# A nanobody against an ABM domain-containing protein

A phenylalanine sits on one helix of this target, an ABM domain-containing protein from Actinomycetota, with a leucine and a methionine close by. Acidic residues flank this hydrophobic patch, and the site extends to a neighbouring loop and strand. The binder was a nanobody of 122 residues.

Target sequence: MFMDKVTTTRDAAEDVWRESRLLDDPPDSLLALLSWEEDGQVTTVSVWESAADRGQVAADRMLPLFERGVLGERHGSPHPVETVRIYLRP

Starting nanobody: QVQLVETGGGLVQAGGSLRLSCAASGNTLSIVAMGWYRQAPGKQRELVAAIIGYVRLEYADSVQGRFTISRDNAKNAVYLQMNSLTPEDTAVYFCNAKAIPFSDRIYLQEYWGQGTQVTVSS

All structures here were computed, and every gain or loss in binding is a prediction, not a measurement. Numbering runs sequentially along each chain and follows no antibody scheme. Each step changed the template, meaning the best design up to that point, and was compared with it.

At the start, the nanobody's CDR2 lay against the target's helical residues A52 to D60, where binder R56 formed a salt bridge with target D60. CDR3 covered target M62, L63 and F66 and reached as far as F2 and E73.

## Step 1: G53->N and F102->T

The nanobody carrying G53->N in CDR2 and F102->T in CDR3 was predicted to bind more weakly. In the template, G53 only grazed target Q56 and A59, while F102 rested against target F2 and R54. The variant could not be placed on the target with confidence, so its contacts are unknown. Threonine cannot cover the surface that an aromatic ring does, and asparagine may not fit where glycine did. Either change could have been responsible.

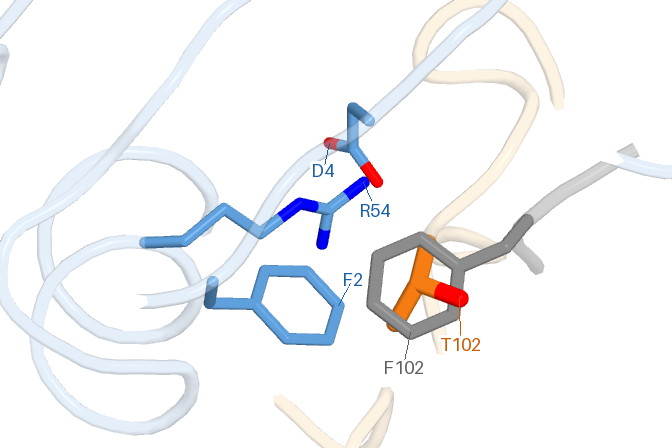
F102->T near target F2, D4 and R54, with the old side chain in gray, the new one in orange and target residues in blue. Here and below, any dashes link polar atoms that lie close in one sampled model; the description keeps to bonds found in a majority of the models.

## Step 2: I100->T and L108->S

With I100->T and L108->S, both in CDR3, the modelled interaction got weaker. I100 had lain against target M62 and F66, and L108 against L63 and F66. Again no reliable pose emerged. Putting small hydroxyl-bearing side chains at both positions probably left the hydrophobic patch poorly covered.

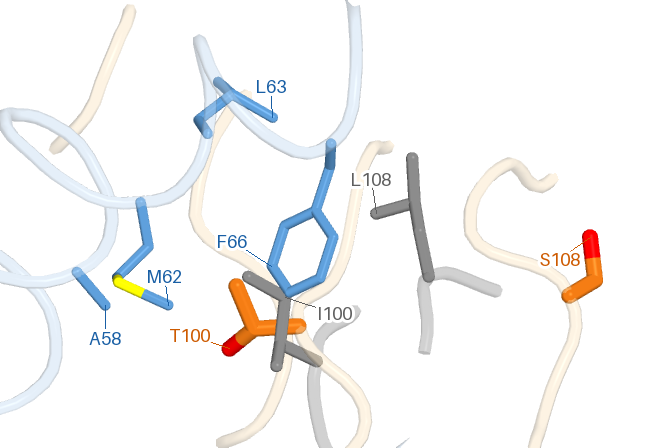
I100->T and L108->S beside target A58, M62, L63 and F66.

## Step 3: I52->Y and S103->Q

Combining I52->Y in CDR2 with S103->Q in CDR3 was computed to be favorable. Position 52 kept its backbone hydrogen bond to target Q56, but where isoleucine had touched A59, tyrosine reached L63. S103 had no consistent partner, and Q103 merely brushed target K5. A ring extending onto the hydrophobic patch is a plausible explanation, although the pair does not separate the two effects. Both changes entered the template.

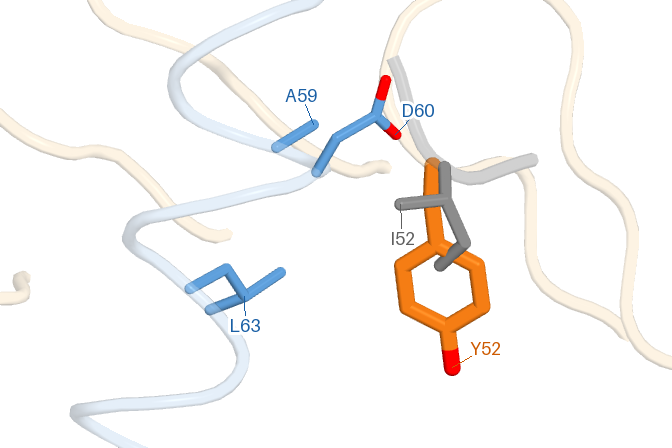
I52->Y with target A59, D60 and L63.

## Step 4: D104->K and I106->V

The CDR3 changes D104->K and I106->V were expected to reduce affinity. In this template, D104 shared a backbone-to-backbone hydrogen bond with target T7, whereas K104 hardly met that residue. I106 had contacted target T8 and V16, and the shorter valine contacted T8 and F66. Reversing the charge may have unsettled the loop enough to break the backbone pairing, or the smaller side chain may have fitted less well. The template was kept.

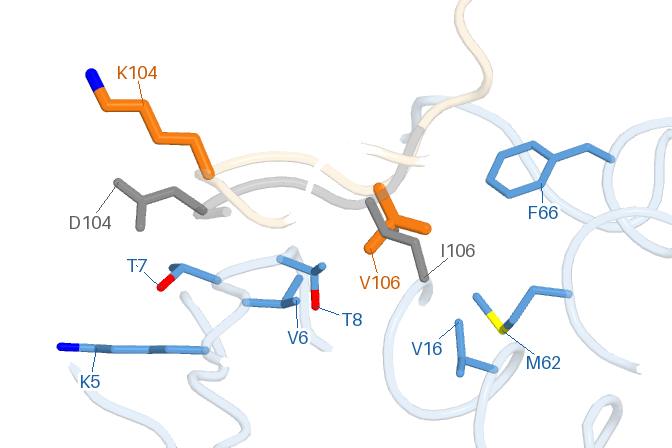
I106->V and D104->K among target residues including T7, T8, V16 and F66.

## Step 5: Q103->S and L108->Y

Q103->S and L108->Y in CDR3 were predicted to be tolerated, leaving binding about the same. The restored serine traded a glancing contact with target K5 for equally light ones with G76, S77 and P78. Y108 kept leucine's contacts with target L63 and F66, and also lay against E67 and hydrogen-bonded to it.

Elsewhere, binder V55 engaged target Q56 and binder F102 moved from F2 to P78, while binder V32 in CDR1 lost A58. Gains and losses may have cancelled, a reminder that an added hydrogen bond need not improve a design. Neither change was kept.

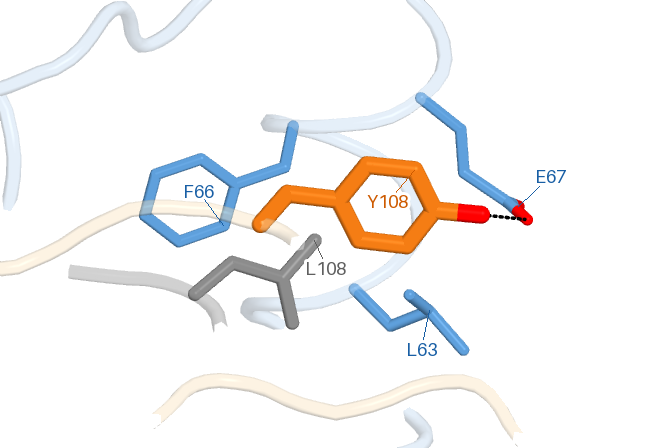
L108->Y next to target L63, F66 and E67.

## Step 6: I100->L and L108->K

After I100->L and L108->K in CDR3, the nanobody was predicted to bind much more tightly. I100 had contacted target M62, L63 and F66 and made a backbone hydrogen bond to R54. Leucine lost that bond but kept the hydrophobic contacts and added A58. K108 gave up L63 and F66 and found no lasting partner.

The pose shifted, bringing binder P101 onto target F66 and binder V55 against Q56, with a backbone hydrogen bond. Leucine branches farther from the backbone than isoleucine and may have settled better on the helix, while lysine may have freed the loop to rearrange by favoring solvent. Neither change was tested alone, and both were carried forward.

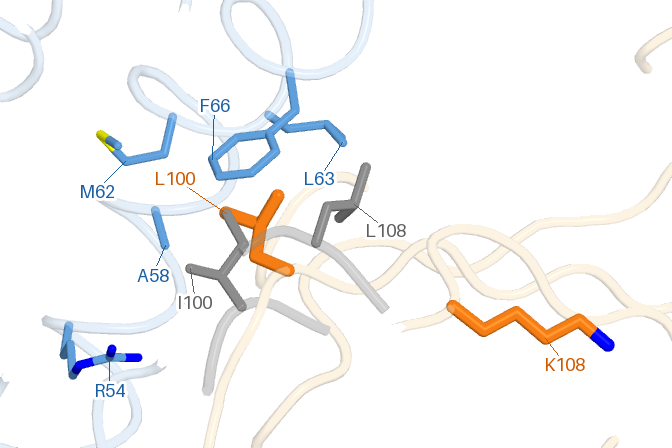
I100->L and L108->K with target R54, A58, M62, L63 and F66.

## Step 7: Y54->I and I106->Y

Y54->I in CDR2 together with I106->Y in CDR3 was computed to be strongly unfavorable. Isoleucine at 54 preserved the backbone hydrogen bond to target Q56 but lost the ring's contact with A52. Position 106 had no stable target contact before or after.

The nanobody also moved. Binder K98 still touched target E67 but lost its salt bridge, binder P101 left F66 and H75, and binder K108 came onto L63. The tyrosine at 54 may have braced the pose, or a bulky residue at 106 may have distorted CDR3. The template stayed as it was.

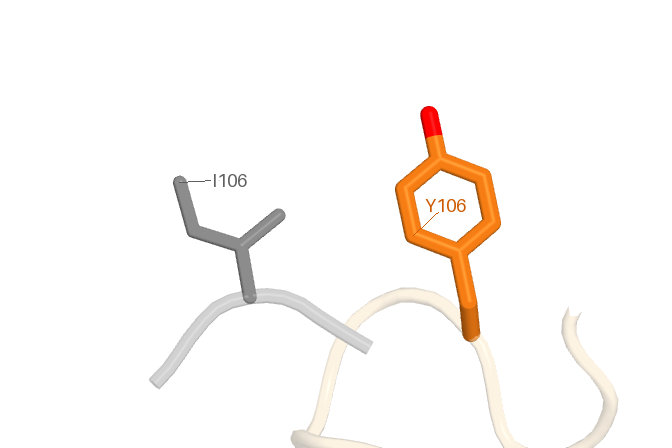
I106->Y, with the old binder laid onto the new pose and no target residue close enough to be drawn.

## Step 8: D104->E and Y107->R

The modelled interaction got much weaker with D104->E and Y107->R in CDR3. D104 had made a backbone hydrogen bond to target S77, but glutamate only skimmed H75 and G76. Y107 had rested on target F66, whereas arginine lay against E73.

In the shifted pose, binder I106 paired with the backbone of target R74, but P101 lost F66, H75 and S77. Placing a positive residue near a glutamate apparently did not make up for the lost ring and displaced loop. Both changes were discarded.

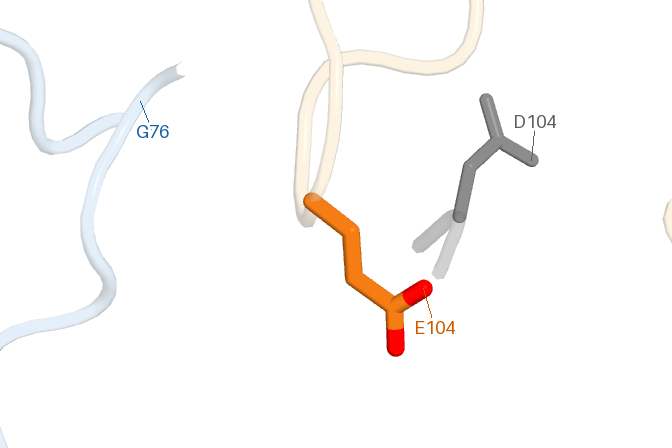
D104->E near target G76, with the old binder laid onto the new pose.

## Step 9: Q109->L

The single CDR3 change Q109->L was expected to enhance affinity. Glutamine had made only faint contact with target F66 and E67, while leucine packed against F66. Binder P101 lost its contact with target H75. Here the gain can be assigned to one change, and the likely reason is that a nonpolar side chain covered the phenyl ring better than an amide did. L109 joined the template.

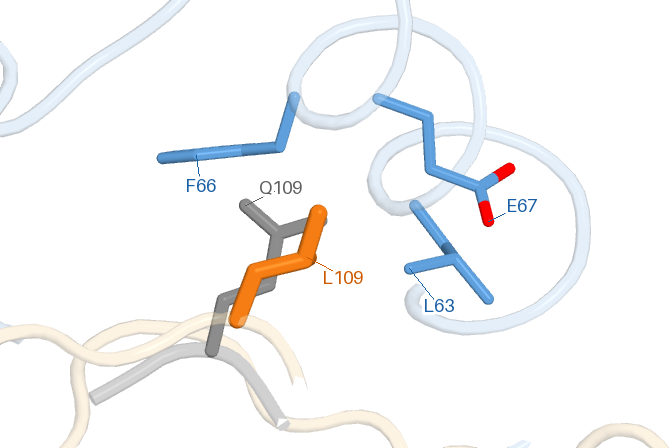
Q109->L beside target L63, F66 and E67.

## Step 10: P101->Q and R105->A

P101->Q and R105->A in CDR3 were predicted to be highly damaging. Proline had touched both target F66 and S77, and glutamine held neither. R105 had been only marginally near S77, and alanine met target R74.

As the pose changed, binder F102 lost target F2, P78 and its hydrogen bond to S77, touching V6 instead. Proline restricts the backbone, so it may have been holding its aromatic neighbour in place, though the loss of arginine could also have contributed. The pair was not adopted.

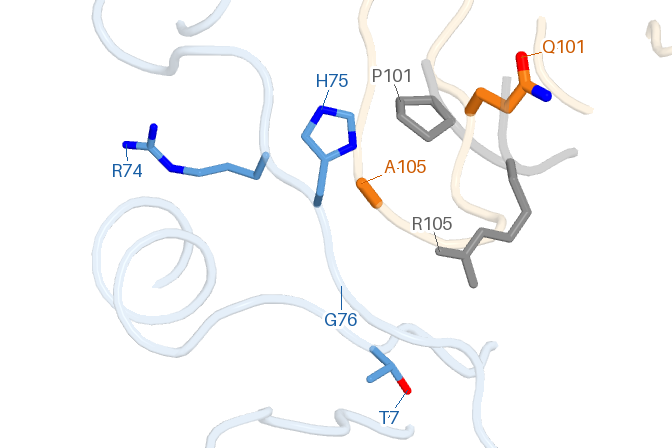
R105->A and P101->Q near target T7, R74, H75 and G76, with the old binder laid onto the new pose.

## Step 11: L109->I

L109->I in CDR3 was computed to be roughly neutral. Isoleucine kept the contact with target F66 and also touched E67. This suggests that the position needed an aliphatic side chain of about this size, with little preference about branching. Leucine remained in the template.

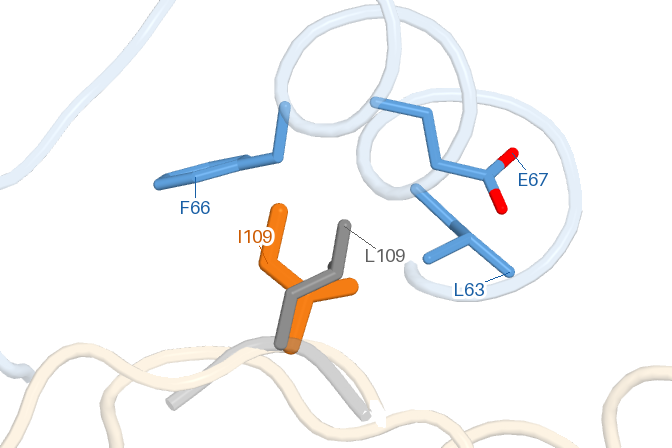
L109->I with target L63, F66 and E67.

## Step 12: P101->S and Y107->S

A variant with P101->S and Y107->S in CDR3 was predicted to bind far more weakly, and was set aside. S101 lost proline's contacts with target F66 and S77. Y107 had spanned target F66 and E73, but serine scarcely reached F66.

The pose moved, and binder L100 lost target A58 while F102 lost F2 and R54. Binder I106 and K108 came onto the hydrophobic patch, evidently without compensating. Small polar side chains probably provided too little cover for F66 and too little support for the loop.

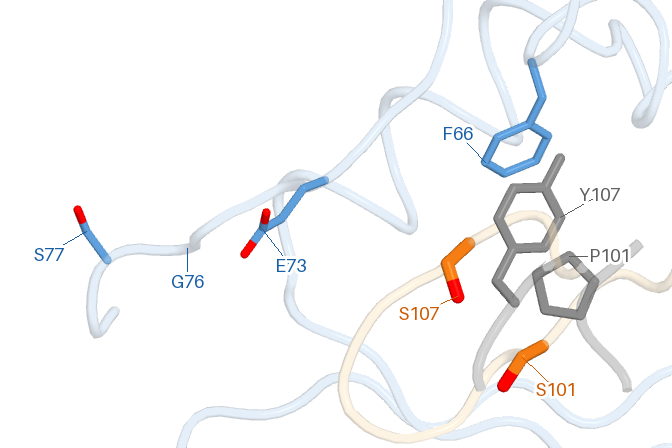
P101->S and Y107->S near target F66, E73, G76 and S77.

## Step 13: Y52->T

On its own, Y52->T in CDR2 was expected to reduce affinity. Threonine touched target A59, as the original isoleucine had, but lost tyrosine's contact with L63 and the backbone hydrogen bond to Q56. Nearby, binder V55 also let go of Q56. The larger ring therefore seemed both to reach the hydrophobic patch and to help seat CDR2, and it was retained.

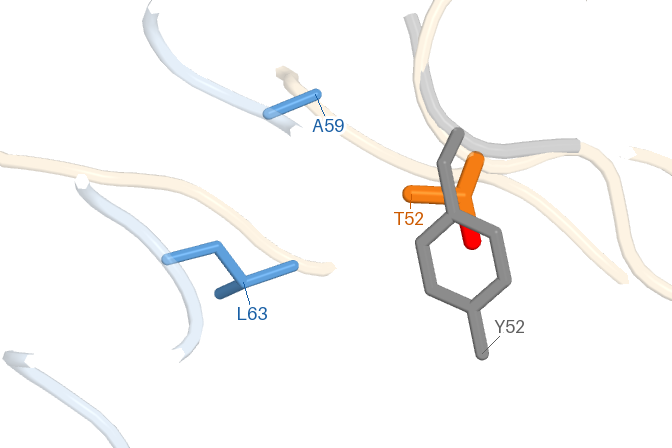
Y52->T beside target A59 and L63.

## Step 14: F102->L and Y107->R

F102->L with Y107->R, both in CDR3, made the modelled interaction much weaker. F102 had nestled among target F2, R54, P78, H79 and P80, with a backbone hydrogen bond to S77. Leucine made only light contacts in that pocket. R107 lost tyrosine's hold on target E73 and barely met F66.

Binder L100 also lost L63 and P101 lost F66 and S77, although K108 reached L63 and F66. Hydrophobicity alone may not suffice at 102, but Y107->R also appeared in the unfavorable step 8 and could explain much of the loss. The template was unchanged.

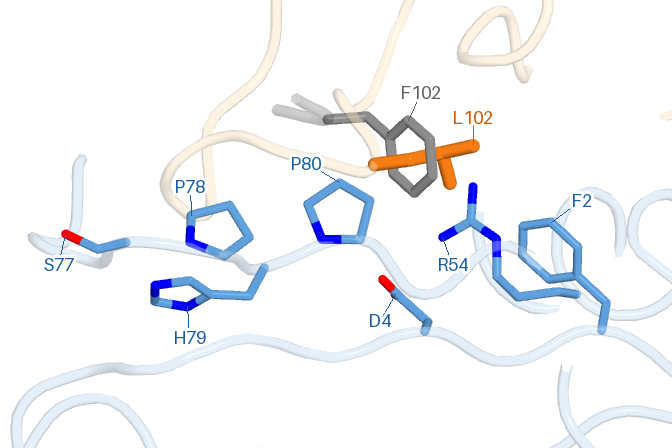
F102->L among target F2, D4, R54 and S77 to P80.

## Step 15: R56->K and L109->R

R56->K in CDR2 and L109->R in CDR3 were computed to be very unfavorable. R56 had formed the salt bridge with target D60, and L109 had lain on F66. No trustworthy pose was obtained, so the new contacts cannot be described. Lysine keeps the charge but lacks arginine's reach and forked hydrogen bonding, while R109 puts a charge where aliphatic residues had done well. Either could have mattered, and neither was kept.

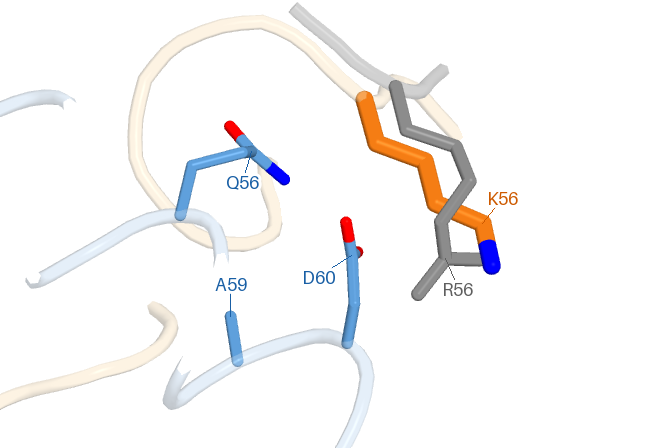
R56->K near target Q56, A59 and D60.

## Step 16: F102->T and L109->F

The CDR3 pair F102->T and L109->F was expected to reduce affinity greatly. Threonine gave up the pocket that F102 had filled, keeping only a slight touch on target S77. Binder P101 lost S77, and binder Q103 lost both target P80 and its backbone pairing with P78. F109, in contrast, extended from target F66 to L63 and E67. The contacts point to the emptied pocket as the likelier cause, although the changes were not separated. Both were dropped.

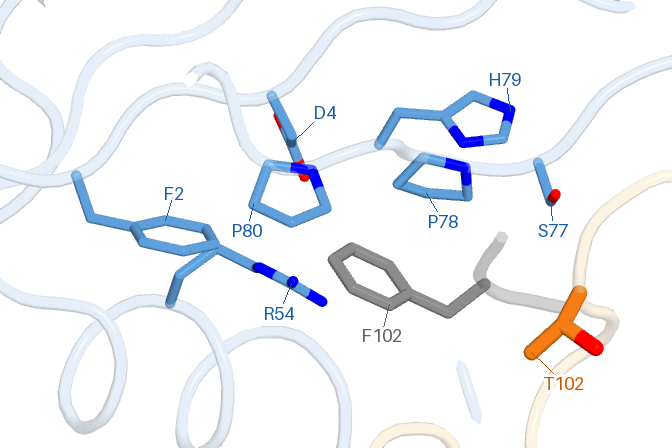
F102->T with target F2, D4, R54 and S77 to P80.

## The final design

The best design overall was the template from step 9, carrying I52->Y, I100->L, S103->Q, L108->K and Q109->L. It was predicted to bind much more tightly than the starting nanobody, and its interface was modelled with confidence.

Final nanobody: QVQLVETGGGLVQAGGSLRLSCAASGNTLSIVAMGWYRQAPGKQRELVAAIYGYVRLEYADSVQGRFTISRDNAKNAVYLQMNSLTPEDTAVYFCNAKALPFQDRIYKLEYWGQGTQVTVSS

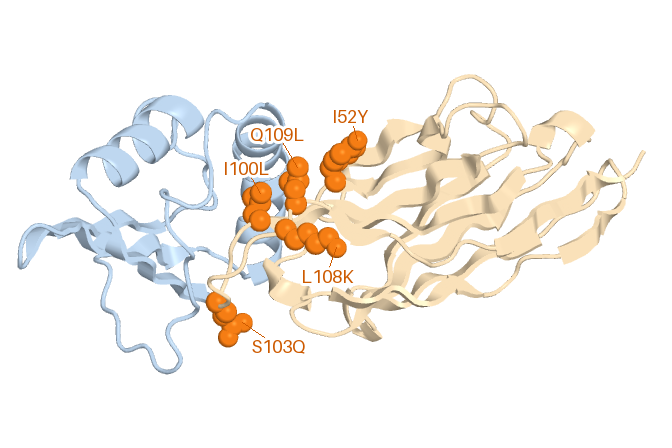
The whole final complex, with the target in pale blue, the binder in pale orange and side chains that differ from the start as orange spheres.

## What this target wants from a binder

The predictions favor broad nonpolar cover of target M62, L63 and F66. Binder L100, P101, Y107 and L109 surrounded F66, while V32 and Y52 met L63. Single changes gave the clearest evidence, favoring tyrosine over threonine at 52 and leucine over glutamine at 109, where isoleucine served about as well. Position 108 did not need to be hydrophobic when paired with L100.

The predictions also favor an aromatic ring at binder 102, in the pocket formed by target F2, R54 and P78 to P80. Proline preceded it, and Q103 and D104 followed with backbone hydrogen bonds to the target loop at S77 and P78. In CDR2, Y54 rested on target A52, and positions 52, 54 and 55 made backbone hydrogen bonds to Q56. Binder R56 and K98 supplied positive charges for target D60 and E67.

The predictions argue against small polar residues at binder 100, 101, 102 and 107, arginine at 107 or 109, and longer side chains at 104. These warnings rest on paired changes, so each is provisional. Overall, the favored designs covered the hydrophobic patch while keeping CDR3 seated against the target's loop.